# Nanobody designs against OsmC

The target is osmotically inducible protein OsmC from the TACK group: MTKLHARAKLVENFRVDVDDQRAHAVALDWSLPDGMDMGPSALELCLMSFAGCYGSIFVLTAKKMRFPLKDLEVKVDAVKSEEAGTITEANVDILLDADAAKDRIQRAHKLTVKSCPVGVLFEKAGVKIRYNLRTVKE

The starting nanobody, numbered sequentially along its chain: QVQLQESGGGLVQAGGSLRLSCAASGSIIDDRIVGWYRQAPGKQREFVAISDEVDTTYAGSVKGRFTISRDNAKNTVYLQMNSLEPEDTAVYYCNVFFSFRDYWGQGTQVTVSA

Computed backbone of the complex, before any changes:
């Protein structure tokens, strides 16, 4: 069992600094006009967490599968439902540069989705997730 | 909880063959990356073979001579080792990668005499 910690400390207005209680921090804010746009929103940080989770786990999976991964970019776009008051749909676009057969890349993707804790959390919350996987041409 | 037990090691003359087996507890090899690693005296543990169920990958030094396979129904991983050379002498470890963790067996000794 692993314990994780987070803290938010008010700076001013809607700006808060969040940290992991291990000396790593991110500034959050609201957009103009209500905030000063000095950092991502909490929902945006949530999407950043999903993109980072997928990306780091894909890197680990590729390493375990022993295929070269030259580059990786993960973009998450989400729809906030006014009715639900939160995100209800997410589109995950993965662009990668790897020297591996298509079937191996697809296998790494499936293993990554299965193992990504943030993605699993979104799935359990009922968010409809679509993954689009592409390779760059050489 | 997660237990891996290797068997099939032993003493063999160069050019000979051995088949290693790794019995796993429960059904932990289904839909997982499984593999074999080895460690010679005074060296770091090195990669030998993996299977991700789509494909297999081998270290260059063993390609064409070793074959990894798995029987998911028996929850067992195999390594067929042909054309053995003295340089293949090592303790061989079974590996399963699951939930961001590597699980290892206790190892089985393979000794190849000239």
């Amino acid at each position: 069992m692993t314990k994780l910690h987070a803290r938010a400390k008010l700076v001013e207005n809607f700006r808060v600094d969040v940290d992991d209680q291990r000396a790593h921090a991110v500034a959050l804010d609201w957009s103009l006009p209500d905030g000063m746009d000095m950092g991502p929103s909490a929902l945006e940080l949530c999407l950043m967490s999903f993109a980072g989770c997928y990306g780091s786990i894909f890197v680990l999976t590729a390493k375990k599968m022993r295929f070269p991964l030259k580059d990786l970019e993960v973009k998450v776009d989400a729809v906030k439902s006014e009715e639900a008051g939160t995100i209800t749909e997410a589109n995950v676009d993965i662009l990668l540069d790897a020297d591996a057969a298509k079937d191996r890349i697809q296998r790494a993707h499936k293993l990554t989705v299965k193992s990504c804790p943030v993605g699993v959390l979104f799935e359990k919350a009922g968010v409809k997730i679509r993954y689009n996987l592409r390779t760059v041409k050489e | 909880q997660v237990q891996l037990q290797e068997s099939g090691g032993g003493l063999v003359q160069a050019g000979g063959s051995l088949r290693l087996s790794c019995a796993a507890s429960g059904s932990i090899i289904d839909d997982r990356i499984v593999g074999w690693y080895r460690q010679a005296p005074g060296k770091q543990r090195e990669f030998v073979a993996i299977s991700d169920e789509v494909d297999t990958t081998y270290a260059g030094s063993v390609k064409g001579r070793f074959t990894i396979s798995r029987d998911n129904a028996k929850n067992t991983v195999y390594l067929q080792m042909n054309s053995l050379e003295p340089e293949d002498t090592a303790v061989y470890y079974c590996n399963v990668f699951f939930s961001f963790r590597d699980y290892w067996g206790q190892g089985t000794q393979v000794t190849v005499s000239a």

All structures and binding effects here are computed, not measured.

## Design 1

It is F100L whose predicted consequences are reported here: binding improves. The starting nanobody, with Phe100 in CDR3, cannot be placed reliably on the target, whereas Leu100 rests against the target's Ile57 and Ser115. A smaller, flexible hydrophobic side chain may fit this spot more easily than a ring. The swap is kept.

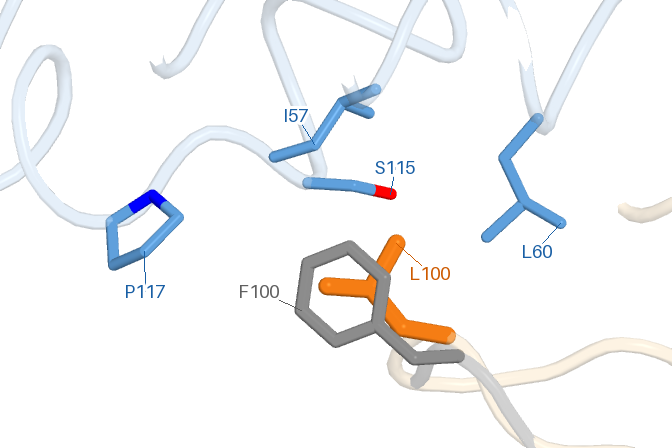
F100L near the target's Ile57 and Ser115, with the old side chain gray, the new one orange and target residues blue. Each close-up shows one of several predicted models, with close polar atoms joined by dashes; the text counts only contacts that most of the models share.

## Design 2

Predicted binding verdict, F97Q in the binder: greatly worsened. Phe97 in CDR3 lies against the target's Leu60 and Lys64, and with glutamine the model finds no convincing placement. A polar amide is probably a poor substitute for a ring covering leucine and lysine's hydrocarbon stem. Phe97 stays.

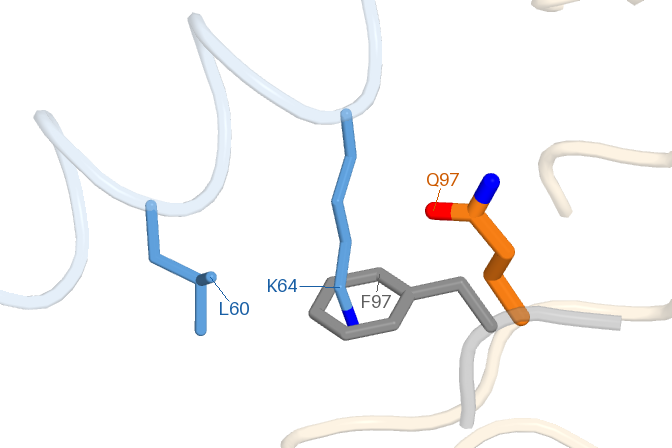
F97Q beside the target's Leu60 and Lys64.

## Design 3

Model output for T57V: improved binding to the target. The binder's Thr57, in CDR2, grazes the target's Met65, Arg66 and Arg104, while valine brushes only Met65 and Arg104. Trading a hydroxyl for a methyl may suit the nearby methionine, though such faint contacts explain little. Val57 carries forward.

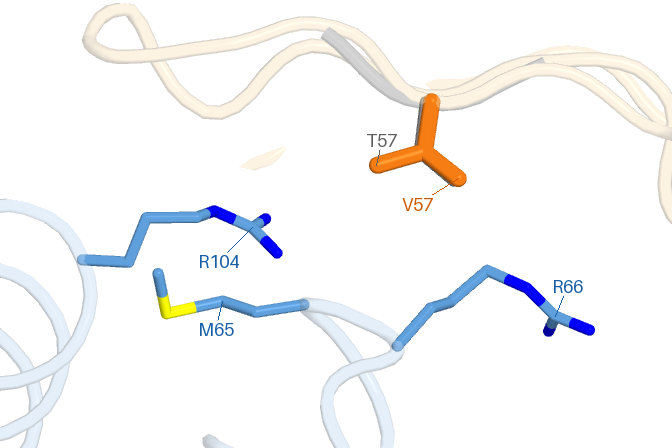
T57V with the target's Met65, Arg66 and Arg104.

## Design 4

In the presence of D31K, predicted binding appears essentially unaffected. Asp31 in CDR1 forms salt bridges with the target's Arg107 and Lys114. Lysine instead hydrogen-bonds to Arg107 through its backbone, and the binder's Asp52 loses its own backbone bond to that arginine. The contacts do not explain why reversing the charge costs so little. Asp31 stays.

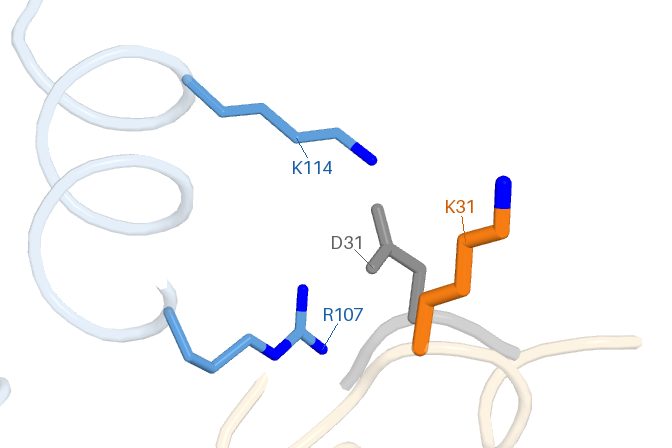
D31K near the target's Arg107 and Lys114.

## Design 5

E53G with D55A, predicted binding outlook: likely positive. In CDR2, Glu53 only skims the target's Arg107, and glycine makes no lasting contact. Ala55 leans on the target's Arg104, as Asp55 does. Neither acid forms a salt bridge, so both may be dispensable, but neither swap can be credited alone. Both are kept.

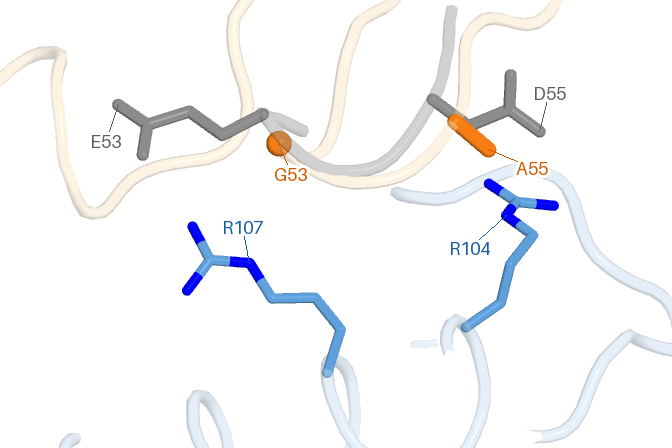
E53G and D55A near the target's Arg104 and Arg107.

## Design 6

For the I50Y variant, we'd expect binding to be much weaker than that of the best design so far. Ile50 in CDR2 nestles against the target's Met65, and with tyrosine the complex becomes uncertain. The bulkier ring probably crowds a spot suited to a compact hydrophobic residue. Ile50 stays.

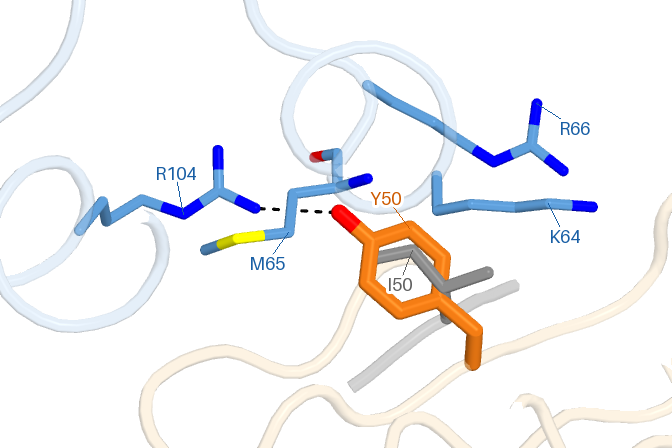
I50Y among the target's Lys64, Met65, Arg66 and Arg104.

## Design 7

It is D102L whose modelled consequences come next: binding worsens sharply. Asp102 in CDR3 forms a salt bridge with the target's Lys64. Leucine still touches that lysine, and the binder's Ile50 gains contact with the target's Arg66, but this packing apparently cannot replace the charge pair. Asp102 stays.

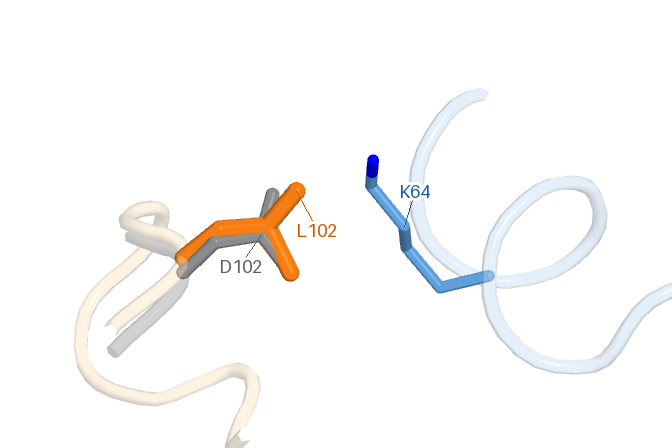
D102L beside the target's Lys64.

## Design 8

Predicted binding verdict, D52N and D102Y in the binder: greatly worsened. Asp52 in CDR2 touches the target's Met65, forms a salt bridge with Arg104 and hydrogen-bonds to Arg107 through its backbone, while Asp102 pairs with Lys64. With both acids neutralized, no reliable arrangement emerges. The lost charges are a plausible cause, though their shares cannot be separated. Neither swap is kept.

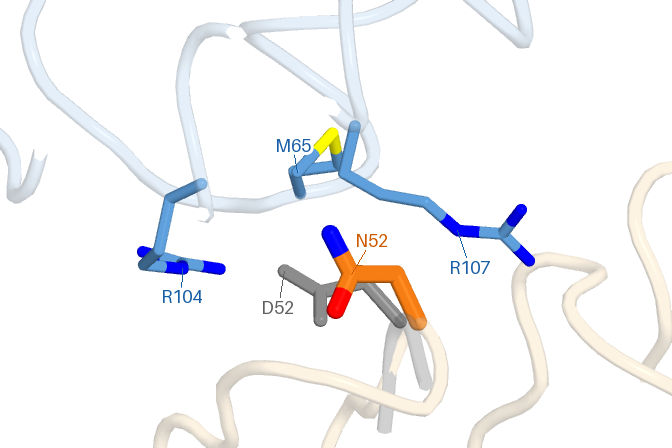
D52N, with the variant laid onto the earlier design's pose, near the target's Met65, Arg104 and Arg107.

## Design 9

Model output for D52Y: severely impaired binding to the target. Replacing Asp52 alone is enough to leave the nanobody without a dependable placement. Tyrosine cannot form the salt bridge to the target's Arg104, and its ring may also crowd Met65 and Arg107. Asp52 stays.

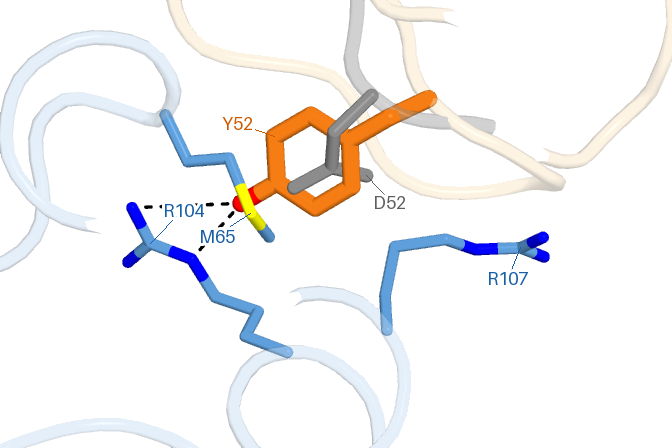
D52Y with the target's Met65, Arg104 and Arg107.

## Design 10

In the presence of L100F and D102L, predicted binding appears greatly diminished. The swaps replace the leucine touching the target's Ile57 and Ser115 and the acid paired with Lys64, and the model no longer settles on a complex. D102L is already costly alone, so the phenylalanine's share is unclear. Both are dropped.

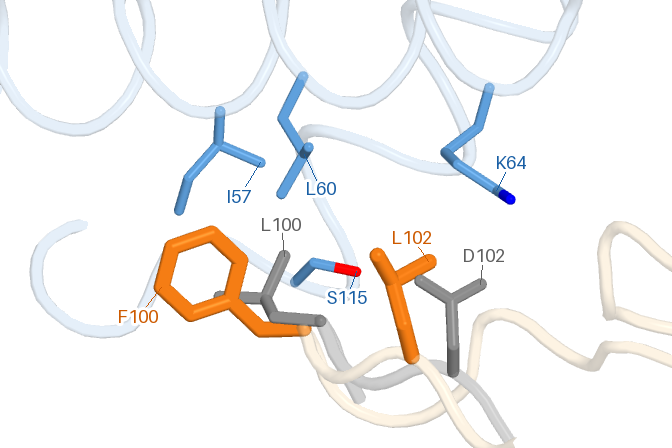
L100F and D102L near the target's Ile57, Leu60, Lys64 and Ser115.

## Design 11

D31E with D52K, predicted binding outlook: likely strongly negative. Both original aspartates form salt bridges, Asp31 with the target's Arg107 and Lys114 and Asp52 with Arg104, and the variant cannot be positioned with confidence. Glutamate preserves the charge, whereas Lys52 would face arginines. That makes D52K the likelier cause, although it is not tested alone. Neither is kept.

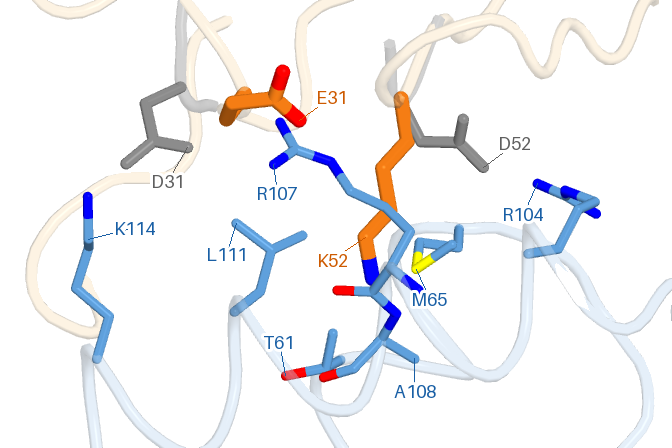
D31E and D52K, with the variant laid onto the earlier design's pose, near the target's Met65, Arg104, Arg107 and Lys114.

## Design 12

For the R32G variant, we'd expect binding to be much stronger than that of the best design so far. Arg32 in CDR1 holds a positive charge close to the target's Lys114. With glycine, the backbones of the binder's Gly32 and Asp30 both hydrogen-bond to the target's Arg107, and Asp31 moves its salt bridge from Arg107 to Lys110. Removing repulsion and bulk probably lets the loop settle against this basic patch. Gly32 carries forward.

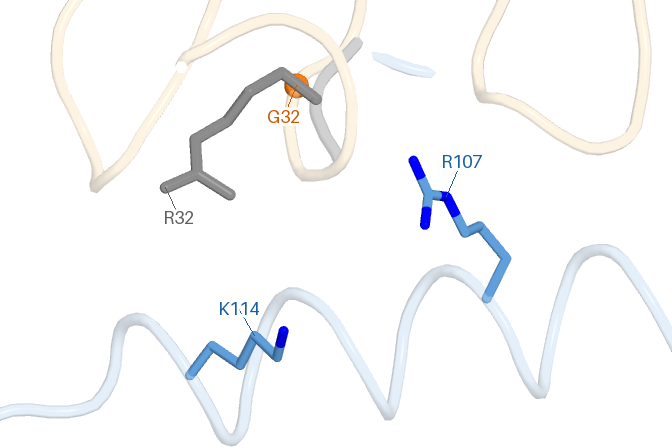
R32G near the target's Arg107 and Lys114.

## Design 13

It is D30L whose computed consequences follow: binding holds. Like Asp30, leucine hydrogen-bonds to the target's Arg107 through its backbone, which may be why the side chain matters little. The neighboring Asp31 loses its salt bridge to the target's Lys110 without evident cost. Asp30 stays.

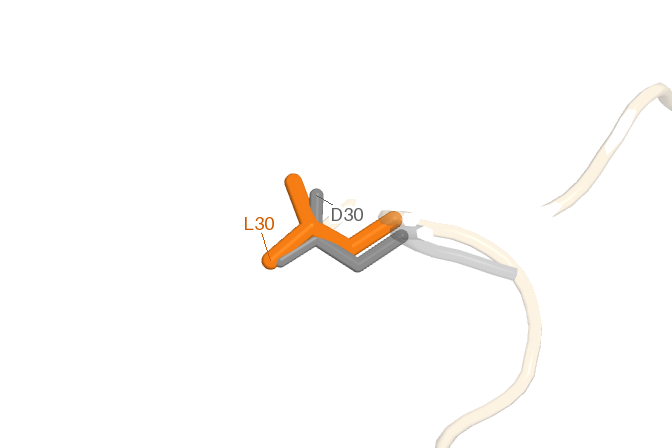
D30L, with no target residue close enough to be drawn.

## Design 14

Predicted binding verdict, D30E in the binder: steady. The longer acid keeps the same backbone bond to the target's Arg107, again suggesting that this position works through its main chain. The swap is not adopted.

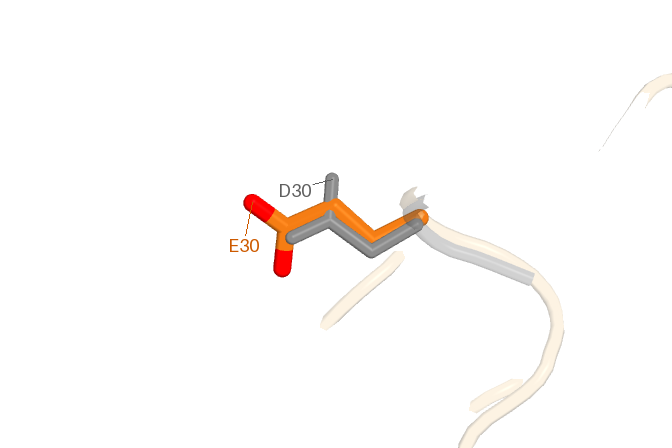
D30E, with no target residue near enough to be shown.

## Design 15

Model output for I33Q: severely impaired binding to the target. Ile33 in CDR1 sits against the target's Lys64, Met65 and Leu111. Glutamine still touches Lys64 and Met65 and hydrogen-bonds to their backbone, but loses Leu111. Those bonds apparently do not repay placing a polar group in a hydrophobic spot. Ile33 stays.

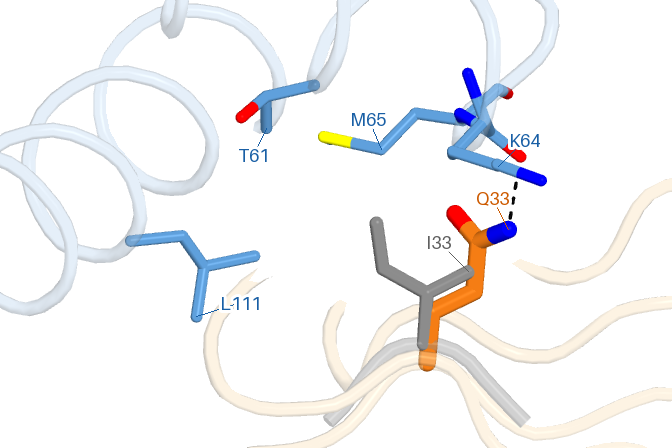
I33Q among the target's Thr61, Lys64, Met65 and Leu111.

## What the target wants

Design 12 is the best overall, combining F100L, T57V, E53G, D55A and R32G. It has a confidently modelled interface and is predicted to bind far better than the start.

Its sequence: QVQLQESGGGLVQAGGSLRLSCAASGSIIDDGIVGWYRQAPGKQREFVAISDGVATVYAGSVKGRFTISRDNAKNTVYLQMNSLEPEDTAVYYCNVFFSLRDYWGQGTQVTVSA

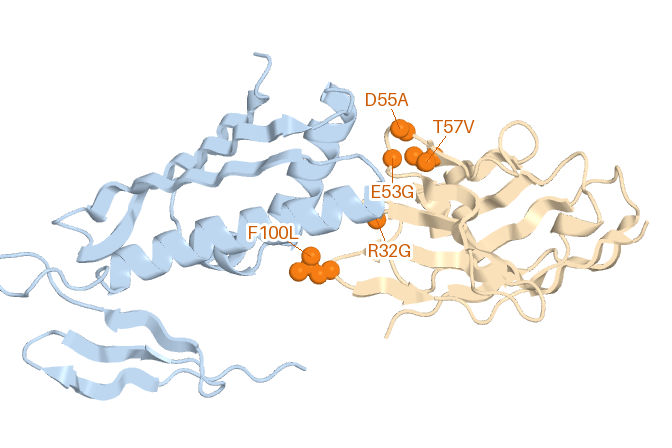
The whole final complex, with the target pale blue, the binder pale orange and side chains that differ from the start as orange spheres.

The site is largely helical, with hydrophobic patches among lysines and arginines. The predictions favor covering those patches with fitted nonpolar side chains: the binder's Ile33 at Met65 and Leu111, Ile50 at Met65, Phe97 at Leu60 and Lys64, and Leu100 at Ile57 and Ser115. The binder's Phe47 and Val57 add contact with Arg66, and its Val54 and Ala55 with Arg104.

They also favor acids at binder positions 52 and 102, paired with the target's Arg104 and Lys64, and glycine at 32, where the backbone meets Arg107. Positions 30 and 31 appear more forgiving, even though Asp31 forms salt bridges.

The predictions argue against polar replacements at binder positions 33 and 97, aromatic rings at 50 and probably 100, removing the acid at 52 or 102, and a bulky positive side chain at 32.